# Nanobody design against a bacterial FeoA domain protein

Target, a bacterial FeoA domain protein: MANNISLSTLHAGEKGTVVSISQDSRLRRRFFDLGIIPGTVIECIQQSALGDPTAYLIREAVIAIRSEDADCIQVDLV

Starting nanobody (VHH), numbered sequentially along the chain: EVQLVESGGGQVETGGSLRLSCQASGSTSSIFFMAWFRQRPGKEREFVATISIIDGGTTYGSSVKGRFTISRDNAKSTVYLQMNSLKPEDTAVYYCYAVGLFEKSWGQGTQVTVSS

Structure prediction before any mutation:
Amino acid sequence: MANNISLSTLHAGEKGTVVSISQDSRLRRRFFDLGIIPGTVIECIQQSALGDPTAYLIREAVIAIRSEDADCIQVDLV
Amino acid sequence: EVQLVESGGGQVETGGSLRLSCQASGSTSSIFFMAWFRQRPGKEREFVATISIIDGGTTYGSSVKGRFTISRDNAKSTVYLQMNSLKPEDTAVYYCYAVGLFEKSWGQGTQVTVSS
Repeated sequence: MANNISLSTLHAGEKGTVVSISQDSRLRRRFFDLGIIPGTVIECIQQSALGDPTAYLIREAVIAIRSEDADCIQVDLV
Repeated sequence: EVQLVESGGGQVETGGSLRLSCQASGSTSSIFFMAWFRQRPGKEREFVATISIIDGGTTYGSSVKGRFTISRDNAKSTVYLQMNSLKPEDTAVYYCYAVGLFEKSWGQGTQVTVSS
């Protein structure tokens, strides 16, 4: 079932397929450079106990993204 | 910039154990997580384990959960991967990996070979 939600709402072990990245994101270019584009599958690996940042598996790399930046990435829950 | 040096790889029989070490140096204050990846022959790199440098929380890939343990020694800026009950399919180059905000660093890799 498709569900367009914010990347920041994923819990550890959950996966989402990127739908869009907000035009308001200050990091839009860097997301694209890291391969975060529509169709990319992202898995939440580990949430920090202090709430930020969260580690995500993207292709063959782990990237730490703060919740305010992850809010700019919309995904369909896998 | 962060430099990562792996050690502890080698050859071991099925059912055996190895402990990998990864020492980080340089600008380590910006690292939030340390992780291990591996690349089996002819395969893509795959996630093995990660540990939060801040709180010690750990996460494991499904193929190694229960057999491998990631741990840290922050005083030495070192992360370990204890590998138990090794199988031939664990044969791979194991890479240490440091995660900062939009910053990533890879080690050179250390070979682990598990003979049947």

All structures and effects on binding described here are computed, and none has been tested by experiment.

## Trial 1: G57→F

The swap G57→F in the binder's CDR2 is expected to reduce affinity. In the starting design, G57 hydrogen-bonds through its backbone to target Q46. With phenylalanine, the complex cannot be modeled with confidence, perhaps because a large ring has no room beside such a close backbone contact. The starting design remains the running best.

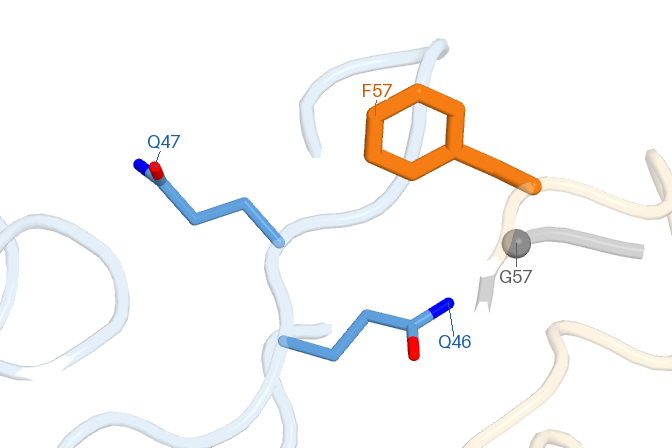
G57→F near target Q46 and Q47, with the old side chain in gray, the new one in orange and target residues in blue. Here and below, any dashes link polar atoms that lie close in one sampled model; the text counts only contacts that most of the models share.

## Trial 2: F33→G/L101→K

F33→G/L101→K underperforms in silico and is dropped. Binder F33, in CDR1, lies against target Q46, P53, T54, A55 and A64, while L101, in CDR3, touches target P53, A64 and R66. The variant has no reliable binding mode. Glycine removes a broad packing surface and lysine brings a positive charge toward R66, so either could be responsible.

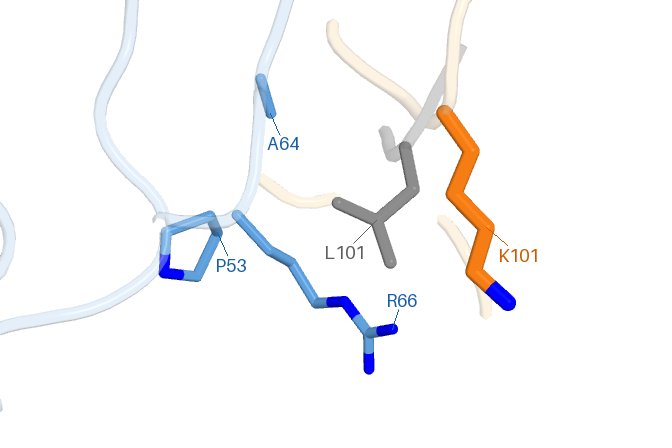
L101→K beside target P53, A64 and R66.

## Trial 3: I51→L/S52→D

With I51→L/S52→D in CDR2, predicted binding is improved, and this becomes the running best. Both original residues only graze target Q46, as does the new leucine. The aspartate hydrogen-bonds to the backbone of target A49, a role that binder D55 gives up.

Nearby, binder T50 gains a hydrogen bond to target Q46, and binder I54 settles against target A49. Binder F33 trades target T54 and A64 for S48. A better-seated CDR2 may explain the gain, though the two swaps are not tested separately.

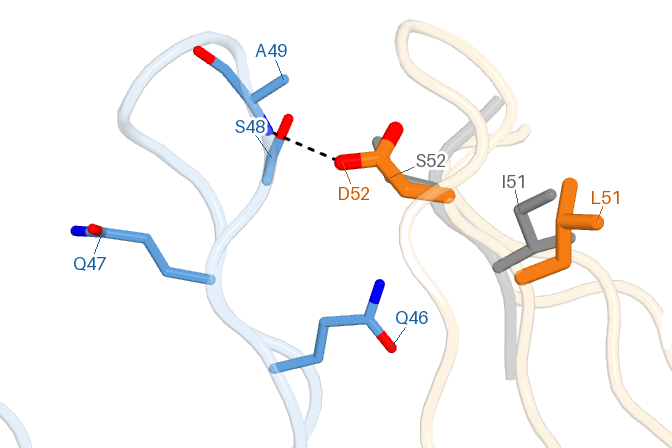
I51→L/S52→D with target Q46, Q47, S48 and A49.

## Trial 4: I54→L/L101→E

The calculation strongly disfavors I54→L/L101→E, so neither swap is kept. Binder I54 rests on the target loop at A49 and L50, and binder L101 covers target P53, A64 and R66. No dependable pose emerges for the variant. Glutamate could in principle pair with R66, but it sacrifices a nonpolar surface, while leucine changes the branching at position 54. Their effects cannot be separated.

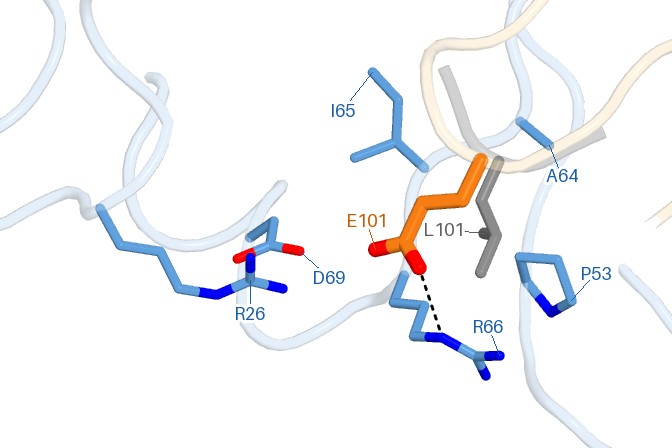
L101→E among target R26, P53, A64, R66 and D69.

## Trial 5: D52→L

D52→L is expected to reduce affinity sharply and is discarded. Leucine is close to aspartate in size, but its side chain cannot make the hydrogen bond from binder D52 to the backbone of target A49. The modeled binding mode becomes uncertain, which suggests that this spot needs a polar partner for the target loop.

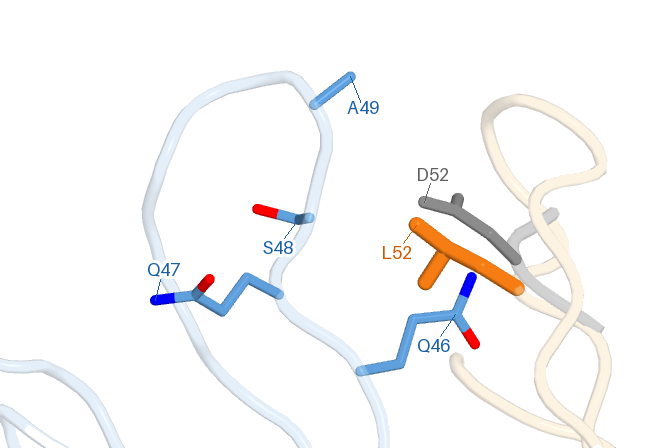
D52→L next to target Q46, Q47, S48 and A49.

## Trial 6: V99→P/L101→P

The CDR3 pair V99→P/L101→P is computed to be unfavorable. Binder V99 spans target V62, I63 and A64, whereas proline reaches only V62. At 101, packing against target P53, A64 and R66 gives way to glancing contacts with R30, L34, I63 and A64.

Binder F102 also loses target F31, and added contacts from binder F32 and F33 do not compensate. Two prolines probably restrict how CDR3 can lie along the target strand. The running best is unchanged.

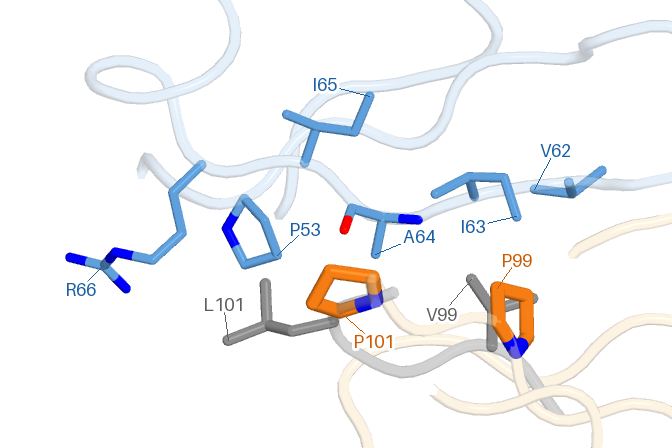
V99→P/L101→P along target V62 to R66, with P53 nearby.

## Trial 7: F33→D/F102→W

Predicted binding is greatly reduced by F33→D/F102→W, and the pair is set aside. In the running best, binder F33 contacts target Q46, Q47, S48 and A55. Binder F102 sits among target R30, F31, L34, I65 and D69, with its backbone hydrogen-bonded to R30 and to the backbone of A64.

The variant cannot be placed reliably. Aspartate puts a charge where a ring was packed, and tryptophan may be too large for its pocket, but either could account for the loss.

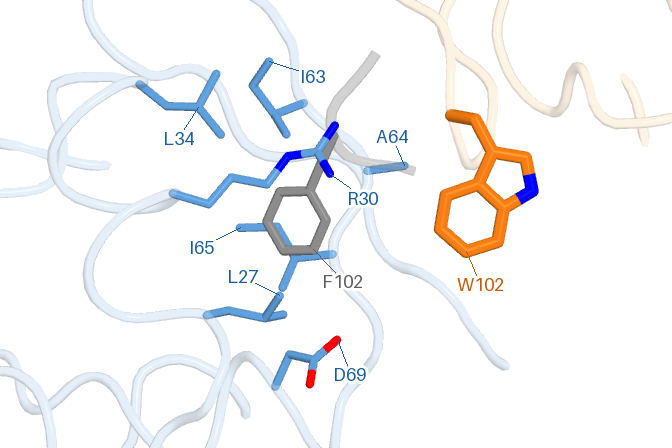
F102→W, overlaid on the earlier design's pose, among target L27, R30, L34, A64, I65 and D69.

## Trial 8: T50→S/L51→Q

T50→S/L51→Q underperforms by a wide margin in silico and is not retained. Binder T50 both leans on target I45 and hydrogen-bonds to Q46, while L51 hardly reaches Q46. Serine keeps the hydroxyl but loses the methyl group. Position 51 usually faces a nanobody's core, so glutamine there might unsettle CDR2. With no trustworthy pose, both explanations remain conjecture.

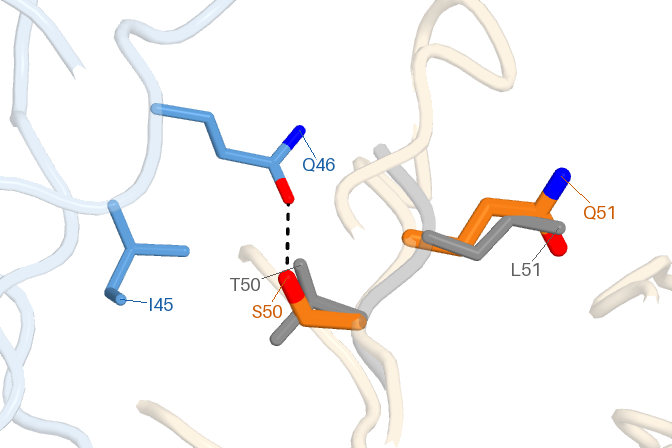
T50→S/L51→Q beside target I45 and Q46.

## Trial 9: L101→D

L101→D is disfavored by the calculation, and leucine stays. The aspartate forms a salt bridge with target R66, but the leucine's packing against target P53, A64 and R66 disappears. Binder Y97 also loses contact with target A61. The ion pair, which must compete with water, appears to be worth less here than the nonpolar contact it replaces.

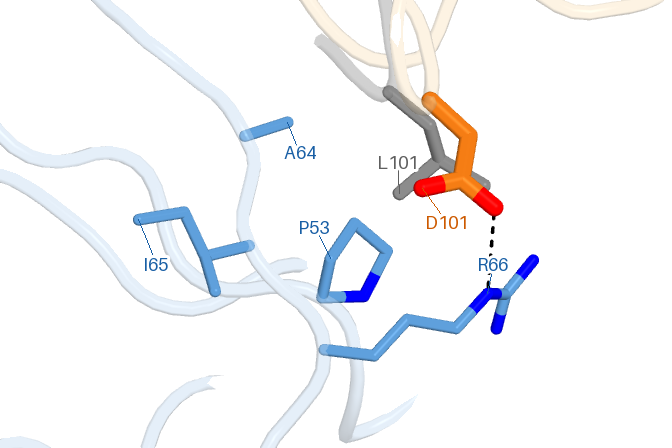
L101→D with target P53, A64, I65 and R66.

## Trial 10: D55→F/E103→W

A large drop in affinity is expected from D55→F/E103→W, which is not carried forward. Binder D55, in CDR2, touches target A49, while E103, in CDR3, has no consistent partner. The variant yields no convincing complex, and these sparse contacts do not explain why. Replacing two charges with bulky aromatics may disturb the binder's own loops.

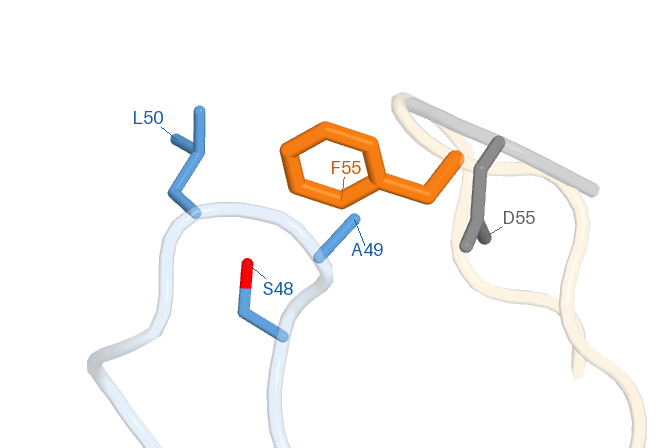
D55→F, overlaid on the earlier design's pose, near target S48, A49 and L50.

## Trial 11: F33→L/G100→W

F33→L/G100→W is computed to be highly unfavorable and is dropped. Leucine keeps binder position 33 hydrophobic but lacks the flat ring that meets target Q46, Q47, S48 and A55. Binder G100 just brushes target A64, and tryptophan could crowd CDR3 away from that strand. The pose is uncertain, and neither swap can be singled out.

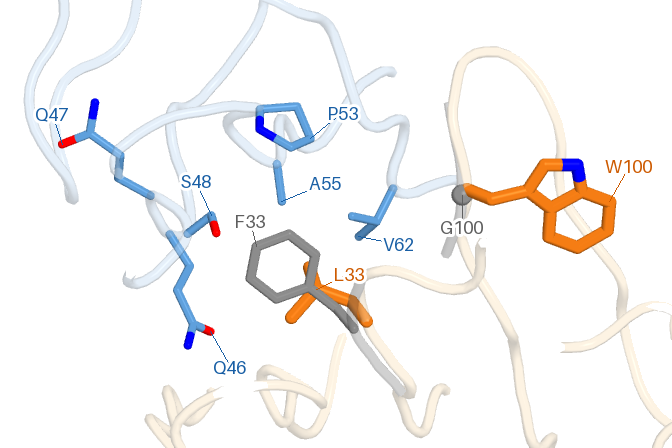
F33→L/G100→W with target Q46, Q47, S48, P53, A55 and V62.

## Trial 12: F32→L/F33→S

For F32→L/F33→S, predicted binding is much reduced, so both phenylalanines stay. Binder F32 lies on target P53, a common pairing of aromatic ring and proline, and F33 covers the neighboring patch around target Q46 and A55. Removing both CDR1 rings leaves no well-defined binding mode, plausibly because too much packing surface is lost.

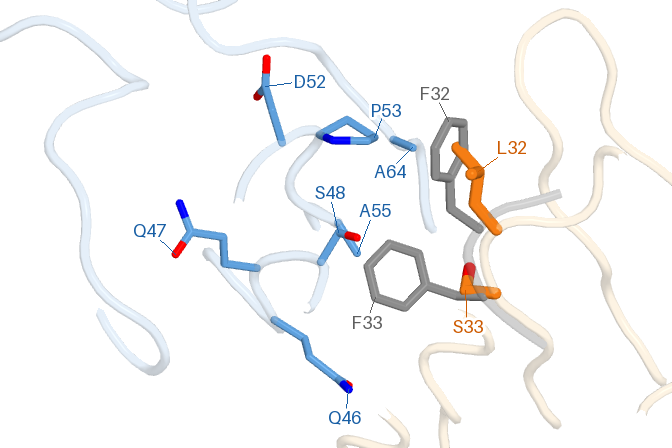
F32→L/F33→S, overlaid on the earlier design's pose, near target Q46, S48, P53, A55 and A64.

## Trial 13: D52→Y/L101→Y

D52→Y/L101→Y is heavily disfavored by the calculation and is discarded. One tyrosine replaces the short binder side chain that bonds to the backbone of target A49. The other replaces the leucine against target P53, A64 and R66. No reliable pose results. Tyrosine can hydrogen-bond, but its hydroxyl probably extends too far to stand in for aspartate, and added bulk at 101 may also contribute.

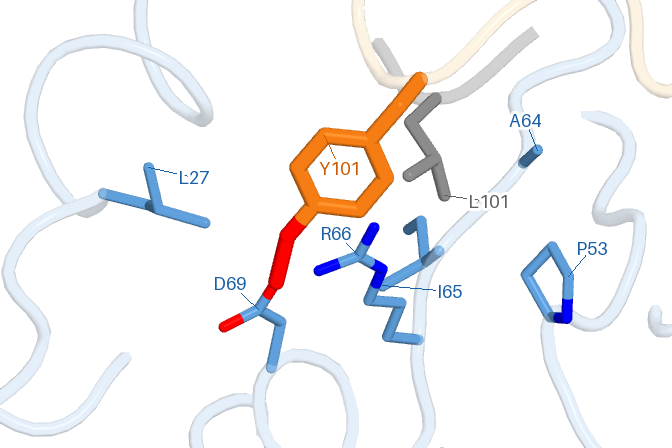
L101→Y among target L27, P53, A64, R66 and D69.

## Trial 14: D52→G/L101→A

D52→G/L101→A is expected to reduce affinity substantially, leaving the running best in place. Glycine has no side chain to reach the backbone of target A49, and alanine offers little of leucine's surface to target P53, A64 and R66. The complex is not modeled with confidence. Trimming these two binder positions fares poorly, just as enlarging them does.

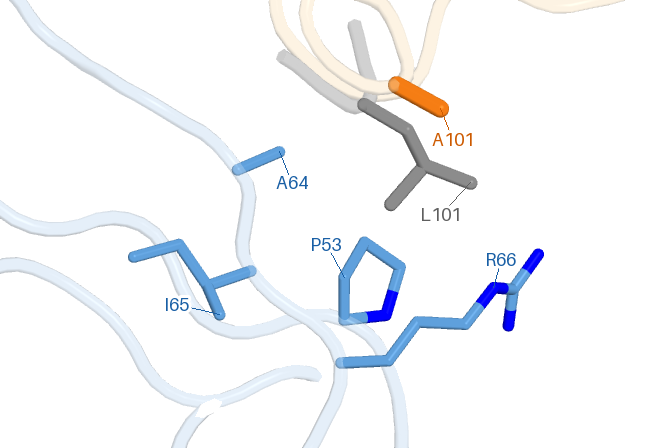
L101→A facing target P53, A64, I65 and R66.

## Trial 15: D52→H/L101→D

D52→H/L101→D underperforms severely in silico and is not kept. The swaps alter the binder's hydrogen bond to target A49 and its packing around target P53 and R66. L101→D alone gives a smaller predicted loss and still holds a pose, whereas this pair does not, which points to histidine as an added cost. Although polar, its ring seems a poor substitute for a compact carboxylate.

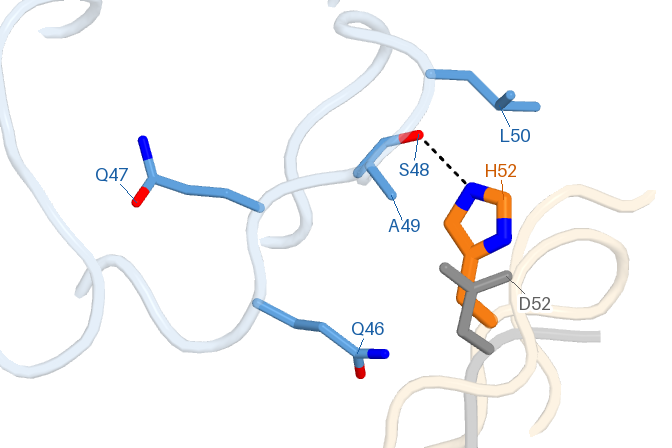
D52→H beside the target stretch from Q46 to L50.

## Trial 16: F102→Y

F102→Y in CDR3 is expected to enhance affinity greatly and becomes the running best. Like phenylalanine, tyrosine lies against target F31, I65 and D69 and makes backbone hydrogen bonds to R30 and A64. It exchanges packing on target R30 and L34 for L27, and adds hydrogen bonds to D69 and the backbone of R66.

The pocket seems to offer nonpolar walls for the ring and polar partners for a hydroxyl, which tyrosine can satisfy together. Elsewhere, binder K104 gains contact with target L34, and binder W106 with target E60.

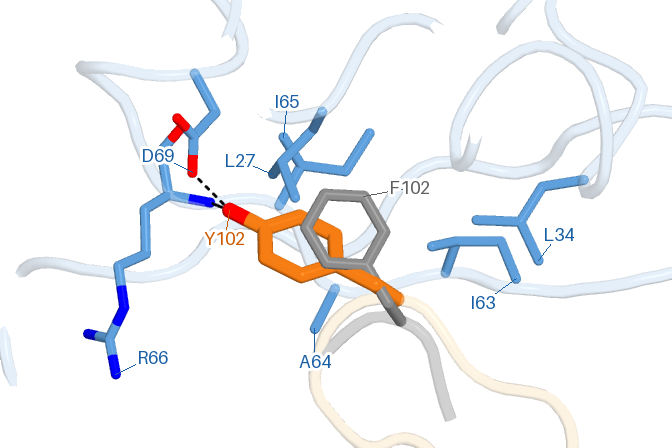
F102→Y among target L27, L34, A64, I65, R66 and D69.

## Trial 17: K104→R

Predicted binding is reduced by K104→R in CDR3, so lysine is retained. Both side chains carry a positive charge and lie against target L34, A61 and I63. However, the variant lacks a backbone-to-backbone hydrogen bond between binder G100 and target A64. The broader arginine may nudge CDR3 out of position, though its own contacts do not explain the loss.

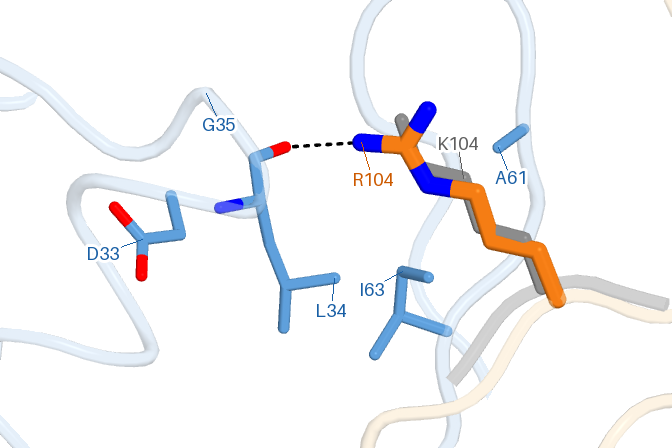
K104→R near target D33, L34, G35, A61 and I63.

## Trial 18: V99→A

V99→A is computed to be unfavorable and is dropped. Binder V99 reaches target V62, I63 and A64, while alanine, like proline earlier, keeps only V62. Binder F33 shifts from target Q47 and S48 toward P53, T54 and A64, and binder E44 loses its packing against target E60. Valine's branched side chain probably fills space along the strand that this rearrangement cannot make up.

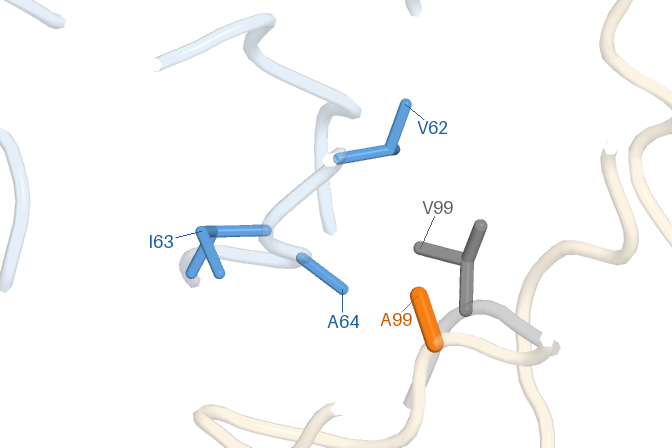
V99→A against target V62, I63 and A64.

## Trial 19: G57→A/Y97→L

G57→A/Y97→L outperforms the running best in silico, and both swaps are kept. Binder A57 preserves the backbone hydrogen bond to target Q46, so a methyl group seems to fit where a phenyl ring may not. In CDR3, L97 still touches target V62 but gives up the tyrosine's contact with A61 and its hydrogen bond to the V62 backbone.

Binder T50 gains packing on target V62, and binder F33 and Y102 gain it on target A64. Meanwhile, F33 loses target Q47, and both the G100 hydrogen bond and the L101 contact with target A64 disappear. These mixed changes do not clearly explain the gain, and neither swap can be credited alone.

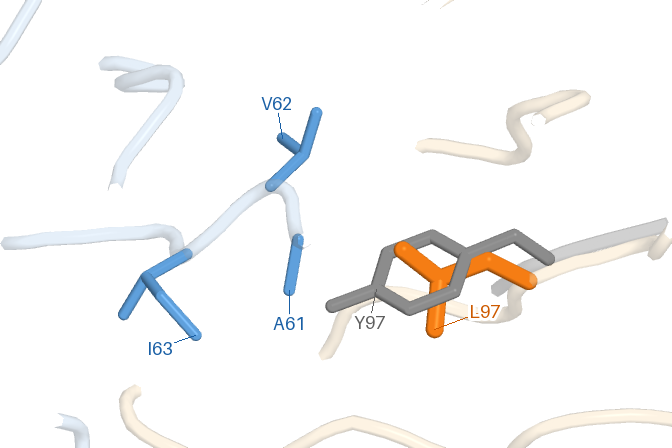
Y97→L beside target A61, V62 and I63.

## The resulting design

The best design overall carries I51→L/S52→D/G57→A/Y97→L/F102→Y. Its interface is modeled with confidence, and its predicted binding is greatly improved over the start.

Final sequence: EVQLVESGGGQVETGGSLRLSCQASGSTSSIFFMAWFRQRPGKEREFVATLDIIDGATTYGSSVKGRFTISRDNAKSTVYLQMNSLKPEDTAVYYCLAVGLYEKSWGQGTQVTVSS

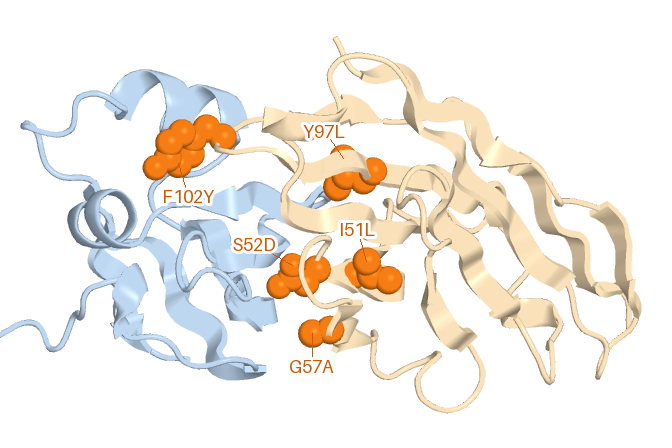
The whole final complex, with the target in pale blue, the binder in pale orange and side chains that differ from the start as orange spheres.

## What the target wants from a binder

The predictions favor nonpolar cover over the target strands. Binder F37 and F47, in the framework, together meet target I45, L57, A61 and V62, although neither is varied here. In CDR3, V99 is preferred along target V62 to A64, and L101 against target P53 and R66. The CDR1 rings F32 and F33 cover target P53 and the patch around Q46 and A55. Every variant replacing F33 underperforms, though always with a second swap present.

Well-placed hydrogen bonds complete the modeled interface. The clearest preference is tyrosine at binder position 102, with its ring against target L27, F31 and I65 and polar contacts to D69 and the R66 backbone. CDR2 is best served by a short polar residue at 52, with aspartate reaching the target A49 backbone, and by a small residue at 57. Binder T50 and T59 add hydrogen bonds to target Q46.

The calculations argue against a large ring at binder position 57, leucine or histidine at 52, shrinking V99, pairing prolines in CDR3 and exchanging K104 for arginine. They also disfavor giving up the packing of L101 for a salt bridge with target R66.